# Side-chain swaps in a minibinder against phosphoglycerate mutase

A phenylalanine on a surface loop was the most distinctive residue of this site on a bacterial phosphoglycerate mutase. Its ring lay at one end of a patch that ran across helices to a strand edge flanked by charged residues.

Target sequence: MHLYCLRHGETTYNVAGLCNDDPGDPAFLTERGVQQAEAAAERLRAVTLERIFVSALPRTQQTAAIVNRYHDLPITVHAGLNDIRSGFNNRPVSDYFAATAHDPLHARVNGGESLLDHKRRVIHFLDWLRAQSLRHVLVIAHEETLRVFAAHARGLADPDHRRLSFANGEILEFDL

Starting binder, 64 residues: MSREGLSKREREREKEREQREYNRIHAALFLILFELRRRGKENSEEYKIAEELMKKVQEILENL

Structure prediction before any mutation:
């Protein structure tokens, strides 16, 4: 399977530096976020794709709405792709980092996921995806989700995947 | 004819068609909401109606 992974376009929560991990709280693509999704659509226009998967978070679905303009493919919502549940929804990202700094891989705060909990969920999604017998797939998800994909494909240890960084609208490719 | 008479393959194609239809509705609602925000109309009645419809469409897509 050849997998394309796209980080959703910039949202109002990205600009404000706030955690957004509740599907019920709509983050909205900024004008820049729309432009990033349009650039991704142009990059993917000539690429053969069979299916698009998105998280339950609205920002991935908004990005997919733009990216899918040339393919008109089925878009499947899969909660396994959801952003890490921080326990800090609508609060500064800096508060989340401060609260988890003592144990970055294992800390669970305010009923949230640890980084390892999130990794297990995303790896479970990858195993499910391999079983679907698809050849060319696009996934639109979140920076933490892309870290798990990249680290898994590259064989990186858990502390090392935290150092990876991906811009809004960035596309990665992997063979699974 | 009931869905019980359809093969697994036919049911999957029907689901995919329904997904594409709701994907198009979602895309249209997103563009409406985006344009209203650009015009500073986030507090308008039109925006509130479109936002509520968007939530319903997202729920339908999640449960397909």
């Amino acid at each position: 399977m050849h997998l394309y992974c796209l980080r959703h376009g910039e949202t109002t929560y990205n600009v404000a530096g706030l955690c957004n991990d509740d599907p019920g709280d709509p983050a909205f693509l900024t004008e820049r976020g729309v432009q990033q999704a349009e650039a991704a659509a142009e990059r993917l226009r000539a690429v053969t794709l069979e299916r698009i998967f998105v998280s339950a978070l609205p920002r991935t679905q908004q990005t997919a709405a733009i990216v899918n303009r040339y393919h008109d493919l089925p878009i499947t919502v899969h909660a396994g792709l959801n952003d890490i549940r921080s326990g800090f929804n609508n609060r500064p990202v800096s508060d989340y980092f401060a609260a988890t700094a003592h144990d970055p891989l294992h800390a669970r705060v305010n009923g949230g996921e640890s980084l390892l909990d999130h990794k297990r969920r995303v790896i479970h999604f990858l195993d499910w995806l391999r079983a679907q017998s698809l050849r060319h797939v696009l996934v639109i998800a979140h920076e933490e989700t892309l870290r798990v994909f990249a680290a898994h494909a590259r064989g990186l240890a858990d502390p090392d995947h935290r150092r990876l960084s991906f811009a809004n609208g960035e596309i990665l490719e992997f063979d699974l | 004819m009931s869905r019980e008479g359809l093969s697994k393959r036919e049911r999957e194609r029907e689901k995919e068609r329904e997904q594409r239809e709701y994907n198009r509705i979602h895309a249209a609602l997103f563009l409406i909401l985006f344009e209203l925000r650009r015009r500073g109309k986030e507090n308008s009645e039109e925006y509130k109606i479109a936002e509520e419809l968007m939530k319903k469409v997202q729920e339908i897509l999640e449960n397909l």

The binder's first helix spanned the patch, from target Arg51 and Pro74 to that phenylalanine, Phe28, with a second helix alongside. All structures were generated by a model, and every effect on binding was predicted from them rather than measured. Each mutant was built from the best design so far, the incumbent, and compared with it. Swaps always refer to binder positions.

## The Phe28 loop and the middle of the site

The first mutant changed phenylalanine 34 to histidine and arginine 37 to glutamine. Binder Phe34 had rested against target Phe28, Glu31 and Val34, and binder Arg37 against Phe28. The mutant was predicted to perform worse than the incumbent. The histidine hydrogen-bonded to target Glu31 and kept Val34 but left Phe28, which the glutamine only grazed. The new bond probably did not repay the uncovering of the ring.

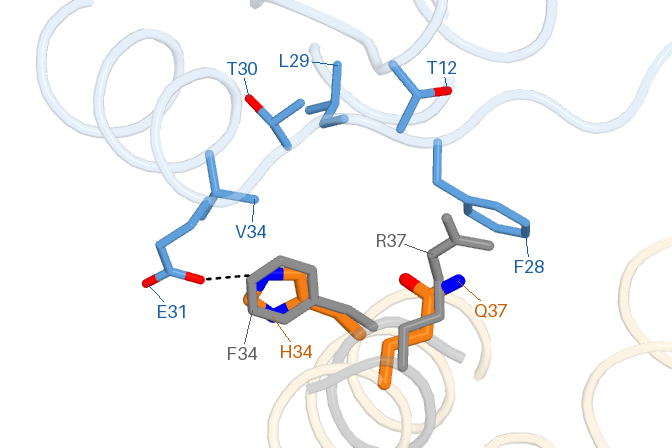
Phenylalanine 34 to histidine and arginine 37 to glutamine near target Phe28, Glu31 and Val34, with old side chains gray, new ones orange and target residues blue. Each close-up shows one of several predicted models, with close polar atoms joined by dashes; only those that persist from model to model count as bonds in the text.

The next swaps were asparagine 23 to histidine, arginine 38 to lysine and tyrosine 47 to histidine. The original residues had, respectively, leaned on target Ile75, brushed Glu31 and brushed Phe28. Predicted affinity showed a large loss. The mutant could not be placed reliably on the target. A bulkier ring beside Ile75 was one possible cause, though no swap was isolated.

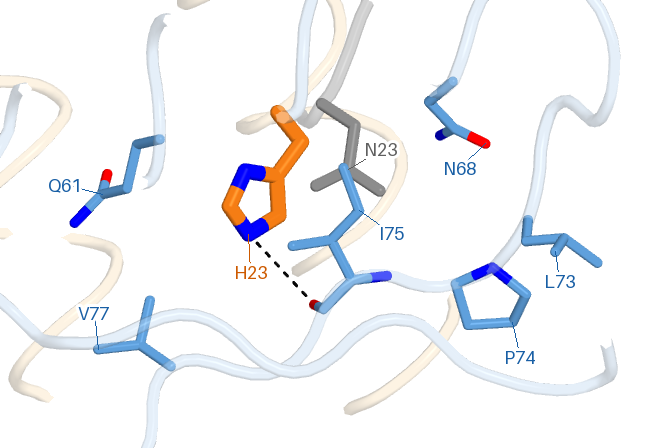
Asparagine 23 to histidine near target Pro74, Ile75 and Val77.

Phenylalanine 34 to histidine and arginine 37 to glutamine, both at residues contacting target Phe28, were then joined by glutamine 58 to histidine. Binder Gln58 had just reached target Pro58 and Gln61. With these swaps, the binder was expected to bind more loosely. Its placement was uncertain, and the pair shared with the first mutant may have accounted for the loss.

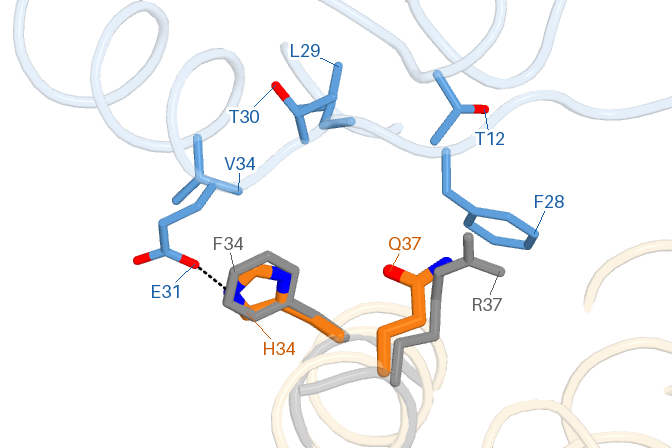
Phenylalanine 34 to histidine and arginine 37 to glutamine near target Phe28, Glu31 and Val34.

Another mutant combined arginine 24 to asparagine, leucine 33 to valine and arginine 37 to methionine. Binder Arg24 had formed a salt bridge with target Asp72, while the other two lay against Phe28. Together, the swaps appeared to disfavor predicted binding strongly. No dependable complex emerged. Asparagine lacks the charge for that bridge and valine is shorter than leucine, so separate anchors may have weakened at once.

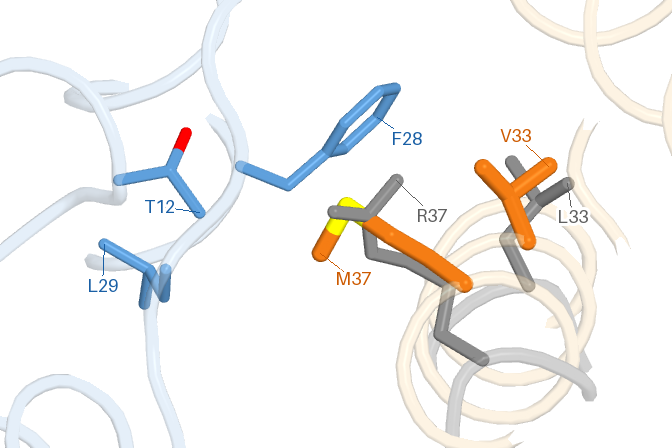
Leucine 33 to valine and arginine 37 to methionine near target Phe28 and Leu29.

On the second helix, tyrosine 47 to serine was paired with glutamine 58 to glutamate. The tyrosine had skimmed target Phe28, and the glutamine Pro58 and Gln61. Computed binding showed a large loss relative to the incumbent, and the binding mode was unresolved. Such light original contacts did not explain the size of the drop.

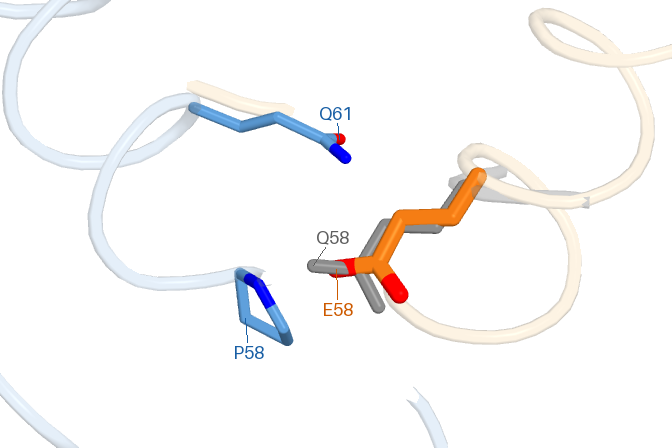
Glutamine 58 to glutamate near target Pro58 and Gln61, with the mutant laid onto the earlier pose.

## The strand edge around target Pro74

The following mutant carried arginine 20 to tyrosine, histidine 26 to tyrosine and arginine 37 to leucine. Binder Arg20 had lain along target Asp72, Leu73 and Pro74, binder His26 against Gln61, and binder Arg37 against Phe28. The modelled interface was plausibly much less stable. No trustworthy pose was found. Removing a flexible, positive side chain beside target Asp72 may have contributed, but the swaps could not be separated.

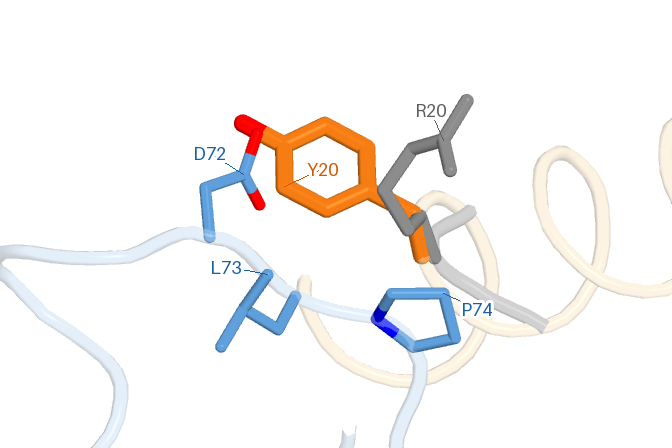
Arginine 20 to tyrosine near target Asp72, Leu73 and Pro74, with the mutant laid onto the earlier pose.

Glutamate 16 to methionine came with histidine 26 to serine. Binder Glu16 had made a salt bridge with target Arg51 and touched Pro74, while binder His26 met Gln61. This form was predicted to perform far worse than the incumbent. Its position on the target was ill defined. Methionine cannot pair with arginine's charge, and serine was probably too short to replace the histidine ring.

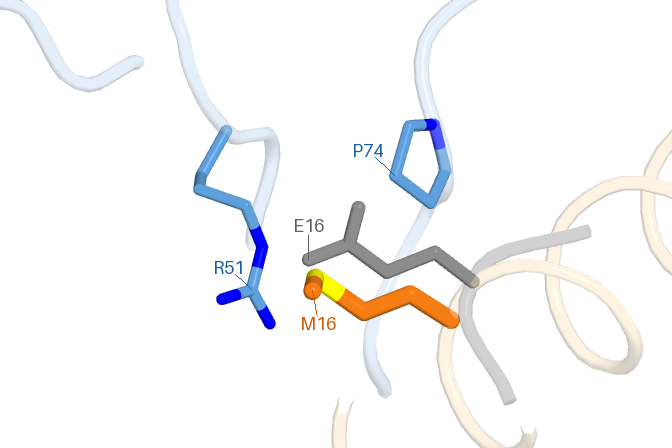
Glutamate 16 to methionine near target Arg51 and Pro74.

Glutamate 16 to tryptophan was next combined with glutamine 19 to lysine. Both old residues had touched target Pro74, with the glutamate bridging to Arg51 and the glutamine hydrogen-bonding to Thr76. The result was a steep fall in predicted affinity, without a credible docking. The swaps removed a negative charge and added a positive one near target Arg51, plausibly an electrostatic penalty.

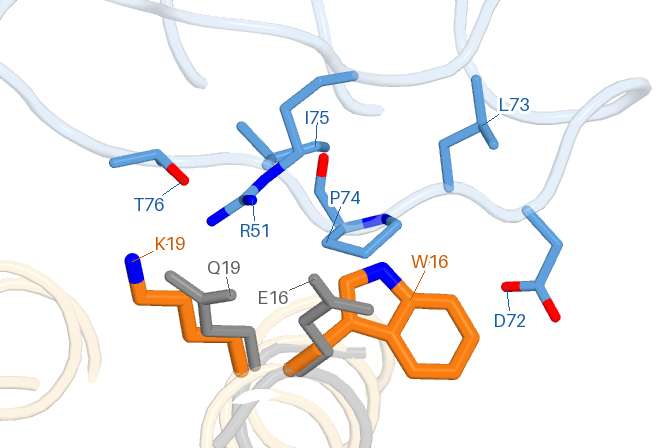
Glutamate 16 to tryptophan and glutamine 19 to lysine near target Arg51, Pro74 and Thr76, with the mutant laid onto the earlier pose.

Glutamine 19 to isoleucine was tried with glutamine 58 to leucine. The former glutamine had contacted target Pro74 and hydrogen-bonded to Thr76, and the latter had only brushed Pro58 and Gln61. With both swaps, the binder was expected to bind much more tightly, and this mutant became the incumbent. Binder Ile19 kept Pro74 without the hydrogen bond, binder Leu58 settled onto target Pro58, and binder Phe30 lost touch with Phe28. Each new side chain set hydrocarbon against a proline ring, which likely suited these surfaces better than the polar or charged residues tried there. Neither swap could be credited alone.

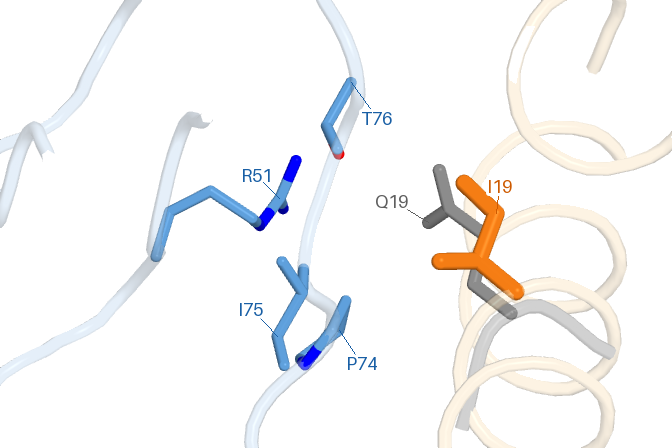
Glutamine 19 to isoleucine near target Pro74 and Thr76.

## The two ends of the contact face

On the new incumbent, phenylalanine 34 to histidine was paired with glutamate 42 to threonine. Binder Phe34 had rested on target Glu31 and Val34, whereas binder Glu42, in a loop, had no lasting contact. The pair appeared to disfavor predicted binding strongly. The binder shifted, and its histidine kept target Val34 and hydrogen-bonded to target Glu38, while the threonine stayed free. Binder Leu33 lost target Phe28, and binder Glu62 lost Val77. As in the first mutant, a polar bond seemed a poor substitute for phenylalanine's nonpolar fit.

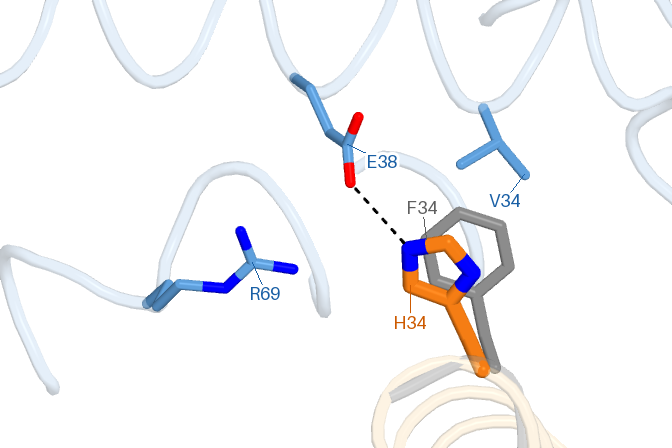
Phenylalanine 34 to histidine near target Val34, Glu38 and Arg69, with the old binder laid onto the new pose.

Glutamate 16 to valine was then made with tyrosine 47 to methionine. The glutamate had bridged to target Arg51 and touched Pro74, and the tyrosine had grazed Phe28. Modelled binding showed a large loss relative to the incumbent. No reliable arrangement was obtained. Loss of the salt bridge fitted every replacement of binder Glu16, although every mutant lacking Tyr47 had also fared badly.

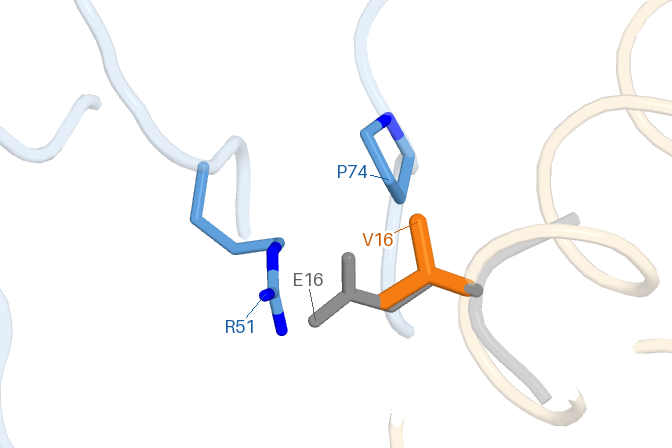
Glutamate 16 to valine near target Arg51 and Pro74, with the mutant laid onto the earlier pose.

## The second helix and the periphery

The next mutant combined glutamate 51 to leucine, lysine 55 to methionine and glutamate 62 to glutamine. The first two residues had made no persistent contact, and binder Glu62 had lain against target Ala56 and Val77. The predicted interface was plausibly more stable, and the mutant became the incumbent. Binder Leu51 reached target Phe28, binder Met55 covered Gly24 and Pro26, and binder Gln62 kept the glutamate's partners. Binder Met54 also gained target Phe28, and binder Leu58 gained Gln61. Trading charges for neutral, mostly nonpolar side chains probably let this helix close against the loop, though individual contributions were unknown.

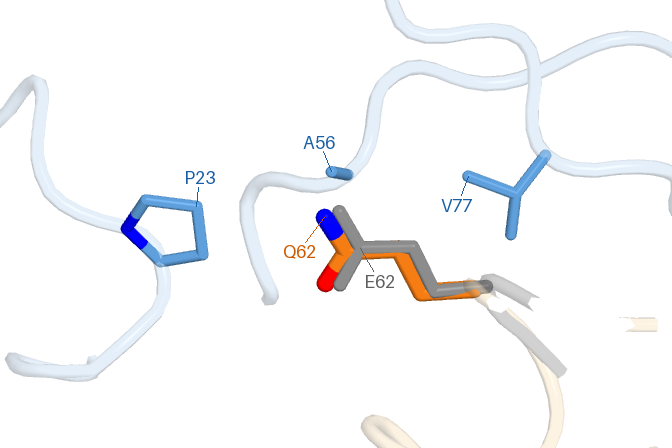
Glutamate 62 to glutamine near target Pro23, Ala56 and Val77.

Lysine 15 to methionine and glutamate 59 to alanine altered residues that had no regular partner on the target. This form was predicted to perform on a par with the incumbent and was not kept. Neither new side chain engaged the target. Binder Leu51 lost its contact with target Phe28, at no evident net cost.

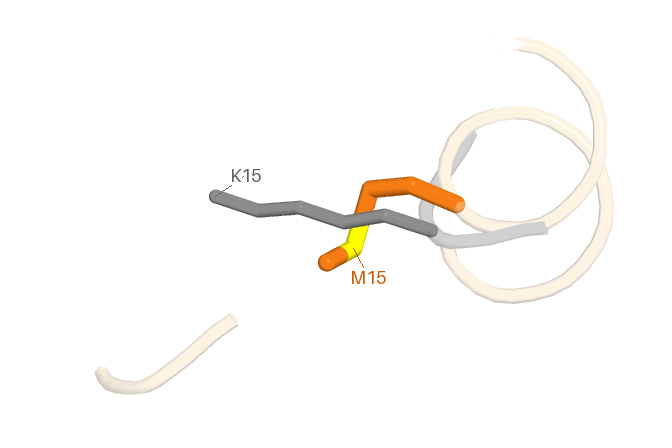
Lysine 15 to methionine, with no target residue close enough to draw.

Lysine 15 to methionine was repeated with glutamate 21 to histidine, again at residues clear of the target. Predicted affinity was about level, and the incumbent stayed. Both replacements remained out of contact, suggesting that removing charge offered little where there was no target surface to cover.

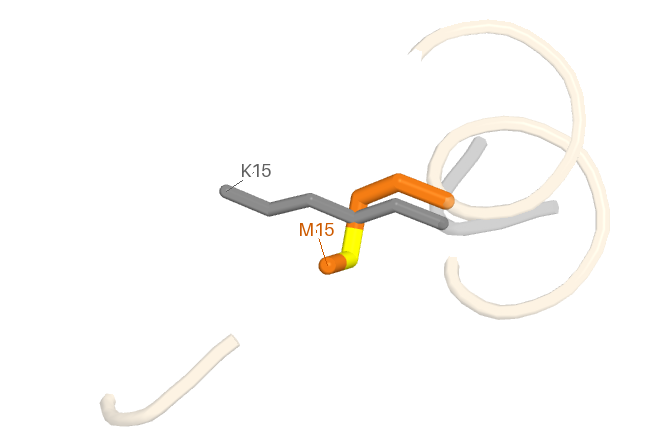
Lysine 15 to methionine, shown without target residues because none lay near enough.

A further mutant carried arginine 3 to tyrosine, arginine 37 to glutamine and methionine 54 to leucine. Binder Arg3 had no steady partner, while the other two bordered target Phe28. With these swaps, the binder was expected to bind far more loosely. The tyrosine stayed free and the leucine retained Phe28, but the glutamine scarcely reached it. Thinner coverage of the ring was a likely cause, consistent with the losses in every mutant lacking binder Arg37.

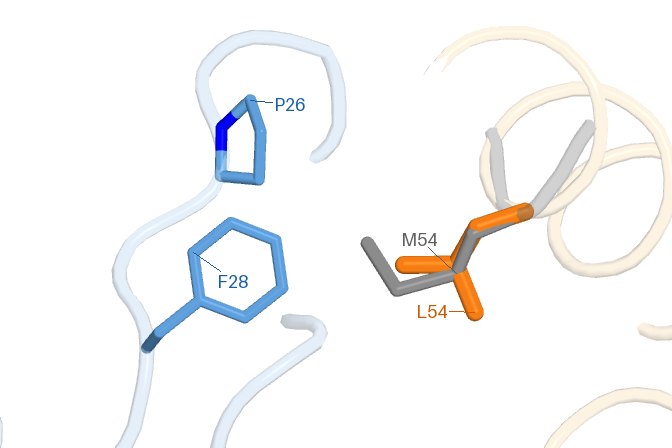
Methionine 54 to leucine near target Pro26 and Phe28.

Asparagine 23 to histidine was also paired with arginine 37 to serine. Binder Asn23 had nestled against target Ile75 and hydrogen-bonded to its backbone, and binder Arg37 had flanked Phe28. The pair appeared to disfavor predicted binding heavily. The complex could not be modelled with confidence. Histidine may have disturbed the backbone bond, and serine lacks arginine's reach.

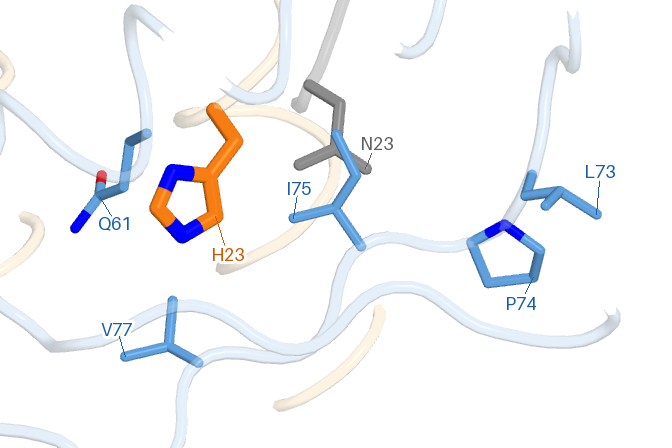
Asparagine 23 to histidine near target Pro74, Ile75 and Val77.

## The assembled interface

The best design carried glutamine 19 to isoleucine, glutamate 51 to leucine, lysine 55 to methionine, glutamine 58 to leucine and glutamate 62 to glutamine. It was predicted to bind far better than the starting design, through a confidently modelled interface.

Final binder: MSREGLSKREREREKEREIREYNRIHAALFLILFELRRRGKENSEEYKIALELMMKVLEILQNL

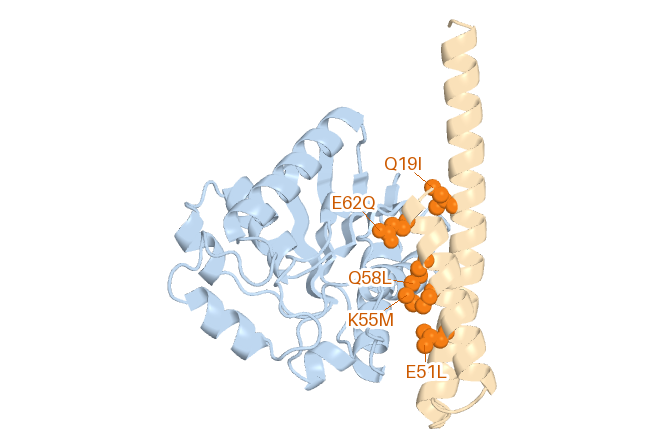
The whole final complex, with the target pale blue, the binder pale orange and side chains that differ from the start as orange spheres.

## What the target wants from a binder

The predictions favored surrounding target Phe28 with binder Leu33, Leu51, Met54 and the long side chain of Arg37. They also favored nonpolar side chains facing the target's prolines: Ile19 at Pro74, Met55 at Pro26 and Leu58 at Pro58. Binder Phe30 lay against target Leu29, Gln62 and Ile66, binder Phe34 against Glu31 and Val34, and neutral binder Gln62 against Ala56 and Val77.

Elsewhere, the predictions favored keeping polar partners: acidic binder Glu16 for target Arg51, basic Arg20 and Arg24 at Asp72, compact Asn23 for the Ile75 backbone, and His26 beside Gln61. They disfavored mutants that neutralized binder position 16, shortened position 37, put histidine at 23 or 34, or replaced Tyr47, while swaps at the outlying positions 15, 21 and 59 made little difference. Because the swaps always came in groups, these preferences remained inferences about single positions.